# Fitting a nanobody to the loops and helices of a transcription factor

How do you grip a surface that mixes greasy side chains, polar amides and exposed backbone? The site on this target, a transcription factor protein or possibly one domain of it, has all three. Covering a nonpolar group releases water, which is usually favorable, but covering a polar group carries a cost unless the binder supplies a new hydrogen-bond partner.

The target sequence is: MIQGMETEQRVDLLLSLTNVRSESQISALKRHFVDGLNASACAAFEGIPESNFQRVIDRVQEVDAKIEQIKDLDWARFKSEK

The starting nanobody is: QVQLQESGGGLVQPGGSLRLSCAASGLTYSNYAWSWYRQAPGKERELVATTSHRGDRTQYADSVKGRFTISRDNAKNTVSLQMNSLKPEDTAVYYCNLNAFDYYGSEDYWGQGTQVTVSS

The predicted pose of the binder on its target:
């Protein structure tokens, strides 16, 4: 995921594959990835420690990386199935 | 190299107003989110206000809502903080922060700070 370039729908889908349930963490993620606010500012507004927010970012980025790998495998299959 | 310079601080009576400005030079990234922070003596630095790279998302600390207004001027590469109805509790060193980012990375830049003192 890229700061300021995501949709809320995509963030919600990625979150659904995690155990993250905190409203403050979810709000901070959307302000960072959808709205493009600085990660430290997002954590500050939600009153969450930066280290805890960074762990949530890392978790969602790990899920996103696996989804991209799955997409790469599917794309290769589509190319071979003309 | 990116450099930030704050200005507009000073001494003001309770109920007064000040306008802080921060000017950036050496900008190379495509997107810039601006923030204002403050640090009072013996306290941790706190976020006061922030605005997004598009200018369409702005947030304020609860302690300043309705009194402070953040604004940006992309043509001049500046951010401003209009501070109204100032209270002694607003006394602090105020810092501007520039979060510069693009597809490949993100960096934070800080000004040196400007003193705001609210006293009778």
């Amino acid at each position: 995921m890229i700061q300021g370039m995501e949709t809320e729908q995509r963030v919600d889908l990625l979150l659904s594959l995690t155990n993250v349930r905190s409203e403050s963490q979810i709000s901070a993620l959307k302000r960072h990835f959808v709205d493009g606010l600085n990660a430290s500012a997002c954590a500050a507004f939600e009153g969450i420690p930066e280290s805890n927010f960074q762990r949530v970012i890392d978790r969602v980025q790990e899920v996103d990386a696996k989804i991209e790998q799955i997409k790469d495998l599917d794309w290769a299959r589509f190319k071979s199935e003309k | 190299q990116v450099q930030l310079q704050e200005s507009g601080g000073g001494l003001v009576q309770p109920g007064g107003s000040l306008r802080l400005s921060c000017a950036a030079s050496g900008l190379t990234y495509s997107n810039y989110a601006w923030s204002w922070y403050r640090q009072a003596p013996g306290k941790e630095r706190e976020l006061v206000a922030t605005t997004s790279h598009r200018g369409d998302r702005t947030q304020y600390a609860d302690s300043v809502k309705g009194r402070f207004t953040i604004s940006r001027d992309n043509a001049k590469n500046t951010v401003s903080l209009q501070m109204n109805s100032l209270k002694p509790e607003d006394t602090a060193v105020y810092y501007c922060n520039l979060n510069a980012f693009d597809y490949y990375g993100s960096e934070d830049y800080w000004g040196q700070g400007t003193q705001v003192t609210v006293s009778s």

All structures and binding effects here are computed estimates, and confirming them would take experiments. Residues are numbered sequentially along each chain, with no antibody numbering scheme. Each design modifies the current lead, meaning the best so far, and is compared with it.

## CDR3 and the target's loops

In the nanobody's CDR3 loop, Asn99 hydrogen-bonds to the target's Gln3 and rests against its Asn38. Does N99K damage predicted binding? It does, severely. The variant has no reliable modelled pose, so its contacts are unknown. A long, charged lysine is probably a poor substitute for a compact amide between these polar neighbors.

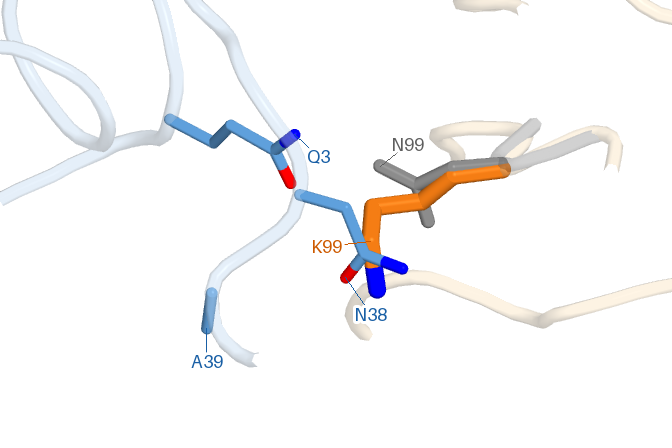
N99K laid onto the earlier design's pose near target Gln3, Asn38 and Ala39, with the old side chain gray, the new one orange and target residues blue. The close-ups each come from a single predicted structure, whose polar contacts are dashed; the text follows the consensus of the predictions, so the two can differ.

Further along the loop, Gly105 makes no consistent contact with the target. Is the G105D variant predicted to be a stronger binder or a weaker one? Neither; it is about equivalent. The aspartate finds no steady partner either, which may explain the indifference, although the binder's Thr50 picks up contact with target Ala41. The starting design remains the lead.

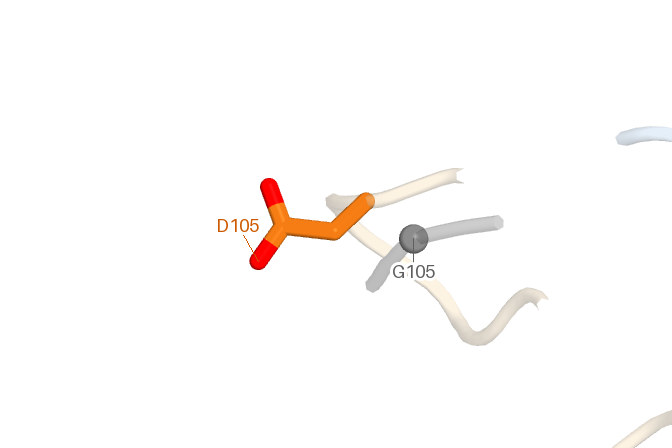
G105D, with no target residue close enough to be drawn.

## The helical face

Gln59, in the binder's CDR2, hydrogen-bonds to target Arg31 and lies against both that residue and Phe45. Where does Q59I land relative to the current lead? Above it, with better predicted binding. Isoleucine gives up the hydrogen bond but stays against Arg31 and Phe45 and adds target Leu37, while binder Thr50 gains Ala41. A leucine, an aromatic ring and an arginine's hydrocarbon stem make a largely nonpolar patch, which likely suits isoleucine better than an amide. Q59I is carried forward.

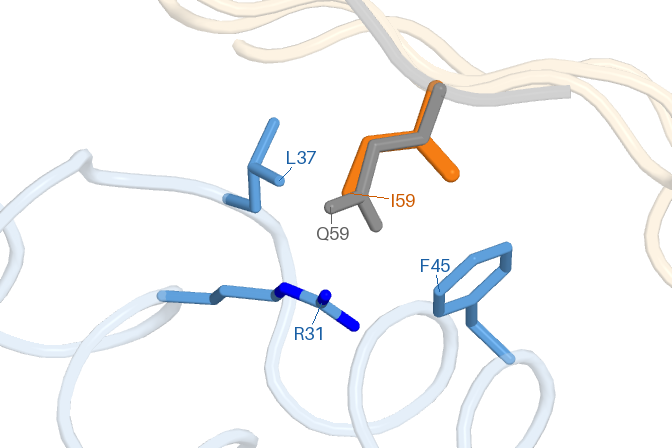
Q59I beside target Arg31, Leu37 and Phe45.

The binder's Ser35, in CDR1, only grazes target Ala41. Is S35A one to keep or toss? Toss; predicted binding worsens. Alanine has no steady contact with the target. So faint an interaction hardly explains the loss, though the serine hydroxyl may help organize the nanobody's own surface.

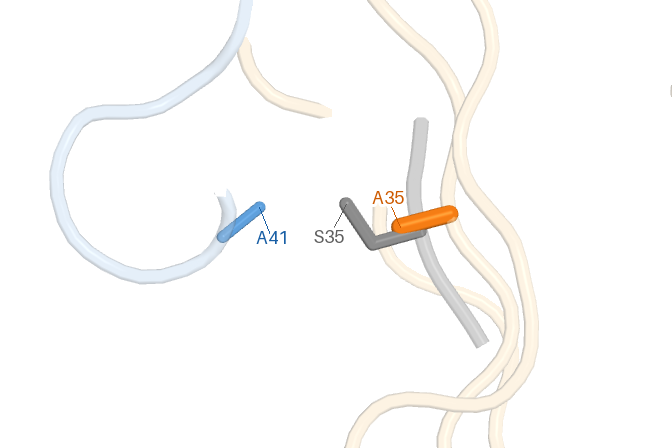
S35A near target Ala41.

## Around the target's Gln3

Back in CDR3, Asn99 still bonds to target Gln3 and touches Asn38. If we introduce N99V, does predicted binding go down? Yes, it drops sharply, and no dependable pose emerges. Valine is close to asparagine in size, but its branched side chain cannot hydrogen-bond. Taken with the lysine result, this suggests that the position needs both the shape and the polarity of asparagine.

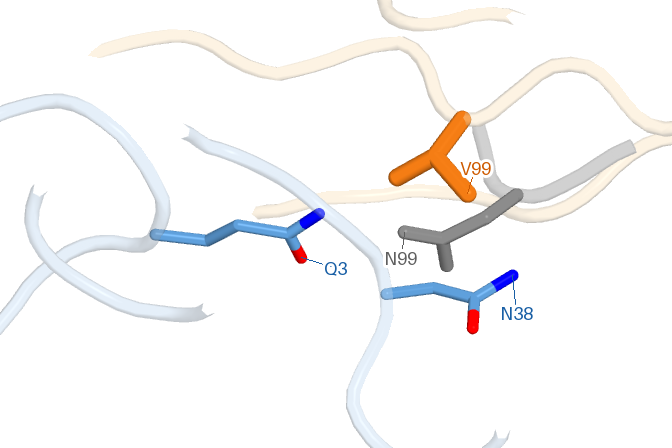
N99V beside target Gln3 and Asn38.

Binder Ser106 sits at the fringe of target Gln3, just brushing it. Does S106N harm binding in the model? It doesn't; binding improves. Asparagine hydrogen-bonds to Gln3, and over in CDR2 the binder's His53 gains contact with target Gly4. The amide reaches further than a hydroxyl and plausibly turns a near miss into a useful bond. S106N joins Q59I in the current lead.

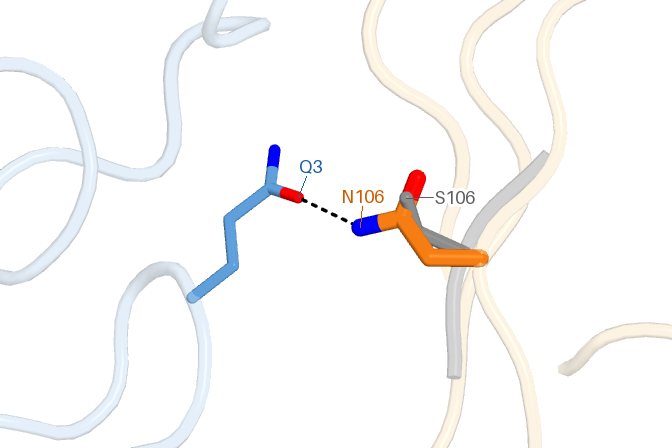
S106N beside target Gln3.

The ring of the binder's Phe101 lies against that same Gln3. Does F101S make a stronger predicted binder or a weaker one? A weaker one. Ser101 forms hydrogen bonds to target Gln3 through its backbone, bonds to His32, and touches His32 and Phe33. The interface also shifts: CDR1 gains contacts with target Met5 and Asn38, while binder Thr50, Ser52 and Ile59 lose Ala41, Leu37 and Arg31, respectively. The ring may help hold the nanobody in register, and the new polar contacts apparently cannot make up for its removal.

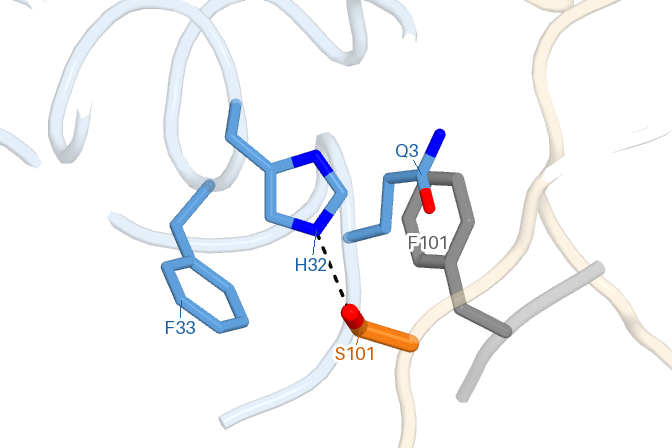
F101S with the old binder laid onto the new pose, showing target Gln3, His32 and Phe33.

Binder Asn99 and Phe101 both engage target Gln3, one by hydrogen bond and one by packing, and Asn99 also meets Asn38. Where does N99A/F101L rank against the current lead? Far below it in predicted binding, with no trustworthy pose. Leucine preserves nonpolar character, but the amide and the flat ring vanish together. Since other replacements of Asn99 are so costly alone, this design cannot tell us whether leucine would be tolerated at 101.

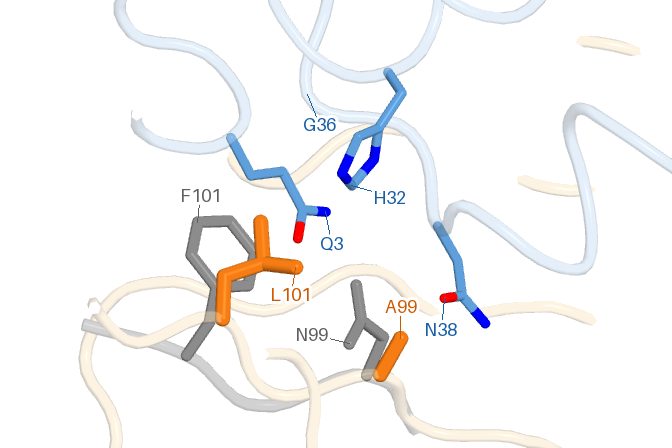
N99A/F101L laid onto the earlier design's pose, near target Gln3, His32, Gly36 and Asn38.

## CDR2 and CDR3 along the target's loops

Thr51, in the binder's CDR2, has only a glancing contact with target Leu37. Should we keep or toss T51K? Toss; the model expects weaker binding. Lysine skims Leu37 just as threonine does, so the contacts leave the result unexplained. One possibility is that the short, branched threonine supports the shape of CDR2.

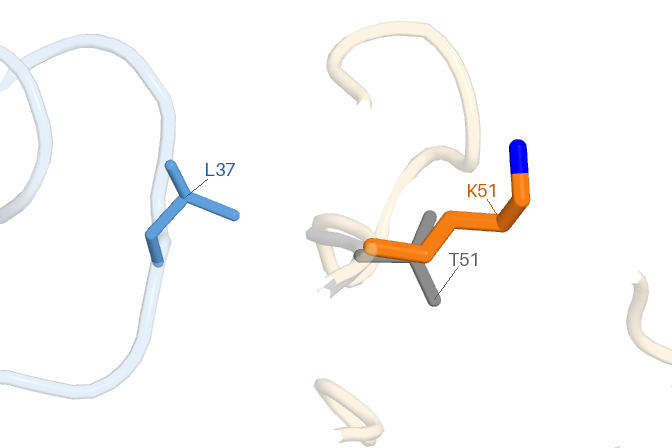
T51K near target Leu37.

The current lead still has Phe101 resting on target Gln3. If we swap in a positive charge with F101K, does predicted binding fall? Yes, steeply, and the complex can no longer be modelled with confidence. Lysine has length but no broad, flat face, and its charge would be costly to bury.

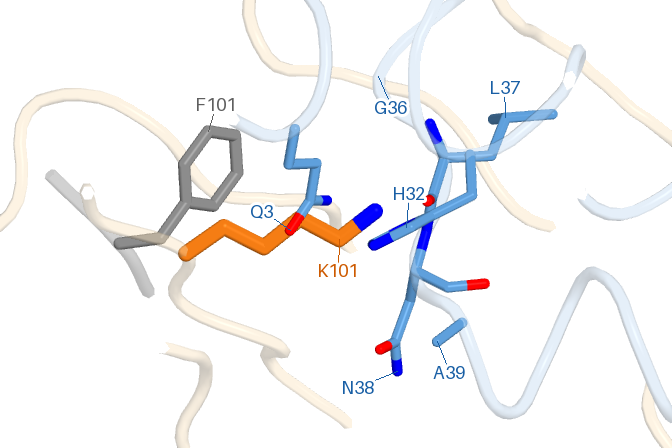
F101K laid onto the earlier design's pose, among target Gln3, His32, Gly36, Leu37, Asn38 and Ala39.

What about a negative charge at this contact with target Gln3: does F101D damage predicted binding? It does, heavily, again leaving no credible pose. With serine, lysine and aspartate all falling short, the simplest inference is that position 101 needs a bulky nonpolar surface, and that charge of either sign is especially unwelcome.

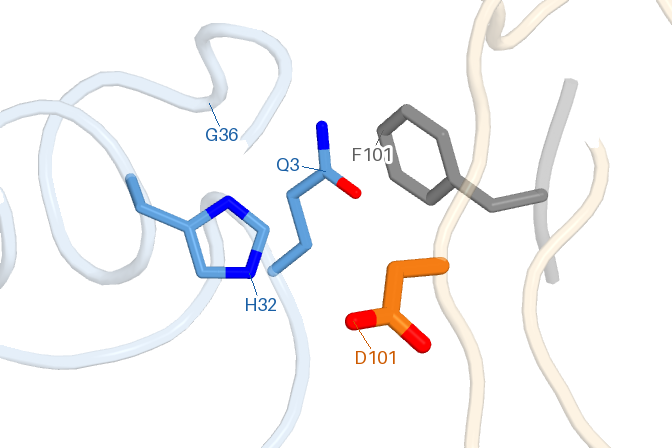
F101D laid onto the earlier design's pose, near target Gln3, His32 and Gly36.

In CDR2, binder Thr50 contacts target Leu37 and Ala41, and Ser52 also lies against Leu37. Is T50I/S52A expected to bind more strongly or more weakly? Much more weakly, and its placement on the target is uncertain. Both replacements remove a hydroxyl, and isoleucine adds bulk where space may be tight. Either could be responsible, but a neighboring leucine evidently does not guarantee that greasier side chains will help.

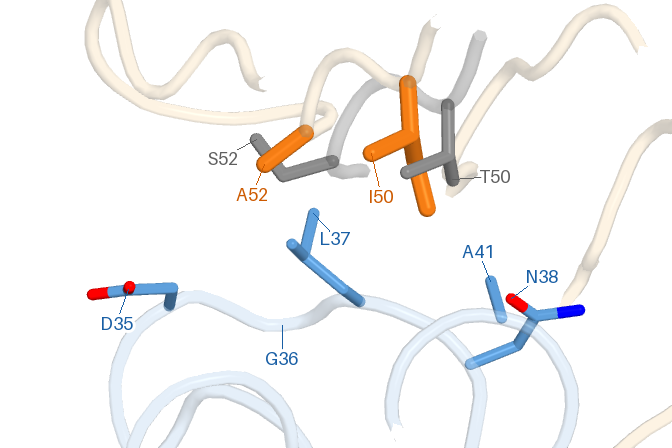
T50I/S52A near target Asp35, Gly36, Leu37, Asn38 and Ala41.

Tyr103, in the binder's CDR3, leans on Ile2 near the start of the target chain. Where does Y103G land relative to the current lead? Far below it in the predictions, without a well-defined pose. Glycine removes the ring that covers Ile2 and also loosens the backbone, so lost packing and a floppier loop may both contribute.

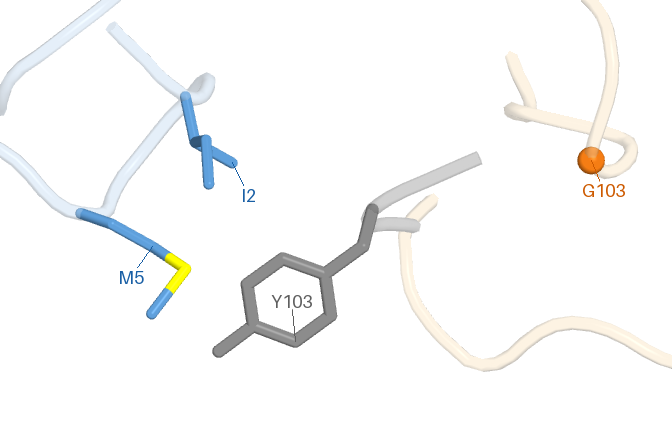
Y103G laid onto the earlier design's pose, near target Ile2 and Met5.

## The surface around Leu37, Ala41 and Phe45

Binder Ile59 touches the target's Arg31, Leu37 and Phe45. With Asn106 now in place, is the reversal I59Q one to keep or toss? Toss; predicted binding worsens greatly. Glutamine restores the hydrogen bond to Arg31 and keeps Phe45, and binder Thr50 gains Phe45 too, but both position 59 and binder Ser52 lose Leu37. Tested in either direction, covering this nonpolar patch appears to be worth more than the hydrogen bond.

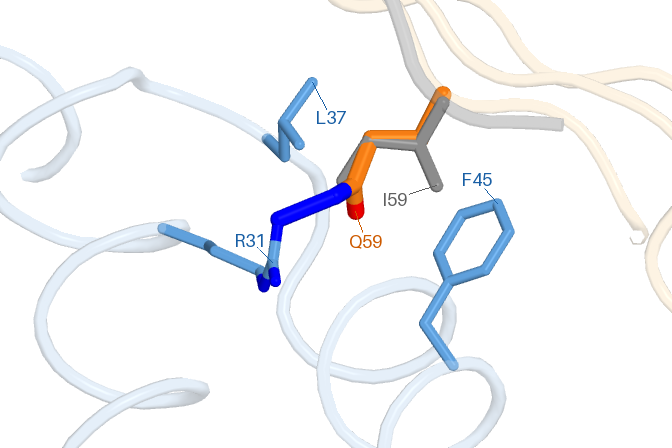
I59Q beside target Arg31, Leu37 and Phe45.

The binder's Ser35 still makes only light contact with target Ala41. If we enlarge it with S35Y, does predicted binding go down? Yes, a long way. Tyrosine touches Ala41 and hydrogen-bonds to target Asn38, including its backbone. Binder His53 gains bonds to the backbone of target Gly4 and Asp35, and Thr50 trades Ala41 for Phe45, but binder Ser52 loses Leu37 and Ile59 loses Arg31. The ring probably pushes the partners out of their preferred fit. Considering alanine as well, a small polar residue seems to suit this position best.

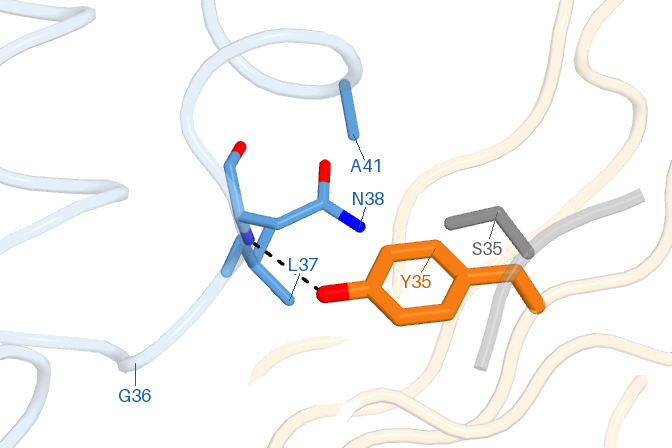
S35Y among target Gly36, Leu37, Asn38 and Ala41.

## The target's Gly4 and Gly36

His53, in the binder's CDR2, lies against target Gly4, while Asn97 at the base of CDR3 hydrogen-bonds to target Asn38. Does H53F/N97Q hurt predicted binding? It doesn't; binding improves. Phe53 spreads across target Gly4, Met5 and Gly36. Gln97 keeps the bond to Asn38 and adds one to target Ser40, and binder Asn99 now bonds to Asn38 as well. Glycines leave backbone exposed for a flat ring to cover, and glutamine has extra reach, so either replacement or both could account for the gain. Both enter the current lead.

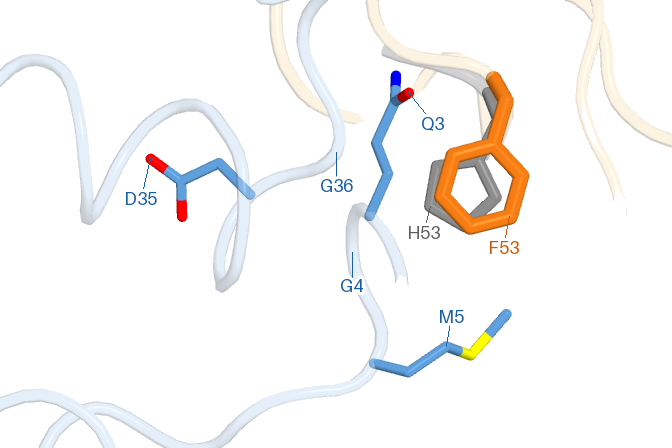
H53F near target Gln3, Gly4, Met5, Asp35 and Gly36.

Binder Arg54 hydrogen-bonds to the backbone of target Gly4, and Arg57 sits against target Asp35 in a salt bridge. Is R54M/R57H a stronger or a weaker predicted binder? Neither; it comes out about level. Met54 has no steady contact, and His57 touches Asp35 without the salt bridge. These polar interactions may be exposed enough that water offsets most of their value. The lead keeps its arginines.

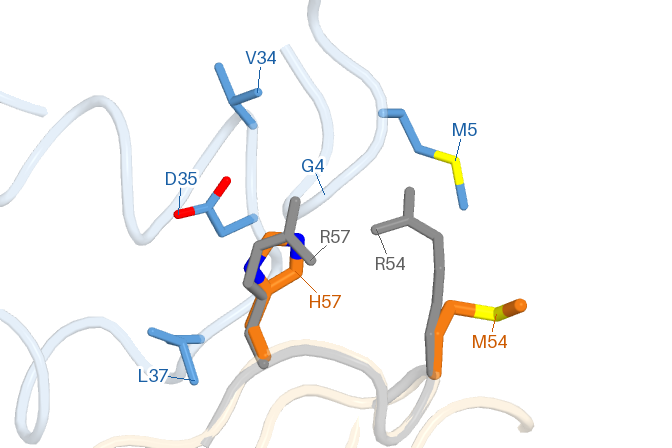
R54M/R57H near target Gly4, Met5, Val34, Asp35 and Leu37.

The binder's Phe53 covers target Gly4, Met5 and Gly36. Where does F53L fall relative to the current lead? Far below it in modelled binding. Leucine loses Gly4 and only skims Met5 and Gly36. Binder Ser52 loses Gly36 and Gln97 loses its bond to Ser40, although framework Leu47 gains target Ala44. Being nonpolar is apparently insufficient here: leucine seems too short and too branched to cover the surface.

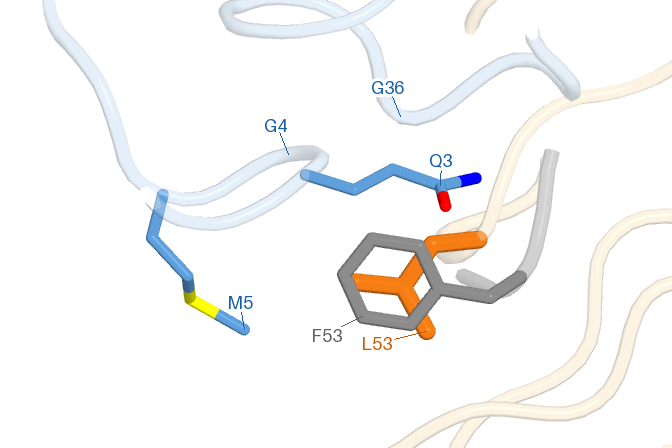
F53L near target Gln3, Gly4, Met5 and Gly36.

Methionine offers a longer, more flexible chain for the same stretch of target Gly4, Met5 and Gly36. Do we keep or toss F53M? Toss; predicted binding declines, though less than with leucine. Met53 retains those neighbors and forms a backbone-to-backbone hydrogen bond with Gly36. Binder Leu47 gains Ala44, but framework Tyr37 loses its bond to the backbone of target Ala41, and Gln97 again loses Ser40. Reach seems to recover part of phenylalanine's contribution, with the rest perhaps coming from the ring's rigid, flat face.

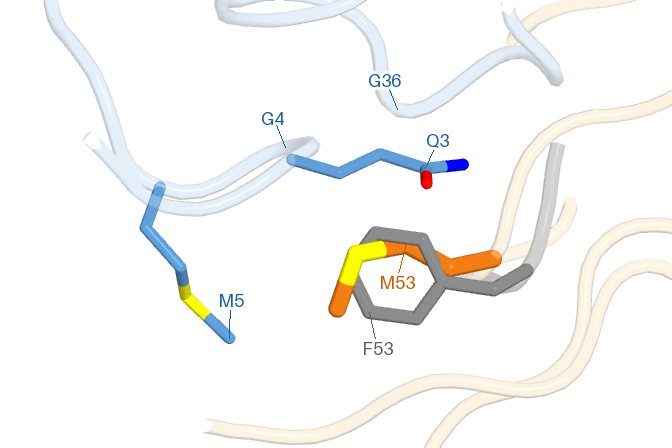
F53M near target Gln3, Gly4, Met5 and Gly36.

## What this surface asks of a binder

The best design overall carries H53F, Q59I, N97Q and S106N. It is predicted to bind far better than the starting nanobody, with moderate confidence in the modelled interface.

Its sequence is: QVQLQESGGGLVQPGGSLRLSCAASGLTYSNYAWSWYRQAPGKERELVATTSFRGDRTIYADSVKGRFTISRDNAKNTVSLQMNSLKPEDTAVYYCQLNAFDYYGNEDYWGQGTQVTVSS

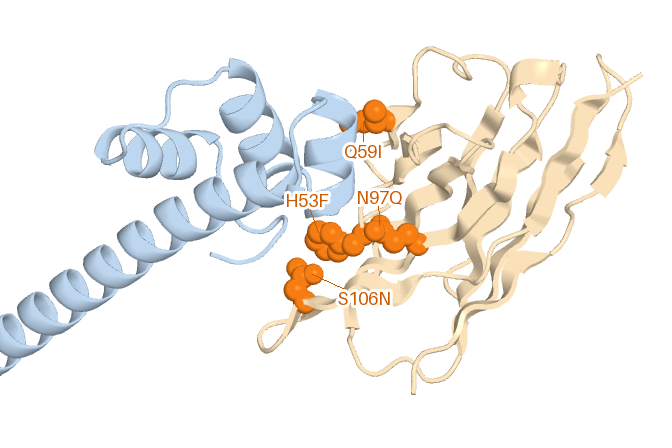
The whole final complex, with the target pale blue, the binder pale orange and the side chains that differ from the start as orange spheres.

The predictions favor a nonpolar side chain, isoleucine here, at binder position 59 against the target's Arg31, Leu37 and Phe45. They favor aromatic rings along the start of the target chain: Tyr103 on Ile2, Phe101 on Gln3, and Phe53 across Gly4, Met5 and Gly36. Neutral amides suit the polar spots, with binder Asn99 linking target Gln3 and Asn38, Asn106 bonding to Gln3, and Gln97 reaching Asn38 and Ser40, though Gln97's own contribution is never isolated.

Small hydroxyl-bearing residues look best left in place at binder positions 35, 50, 51 and 52, while 54, 57 and 105 tolerate the replacements tried. The predictions argue against charge at 99 or 101, bulk at 35, and trading away the rings. They also caution against chasing hydrogen bonds that come at the expense of packing around the target's Leu37.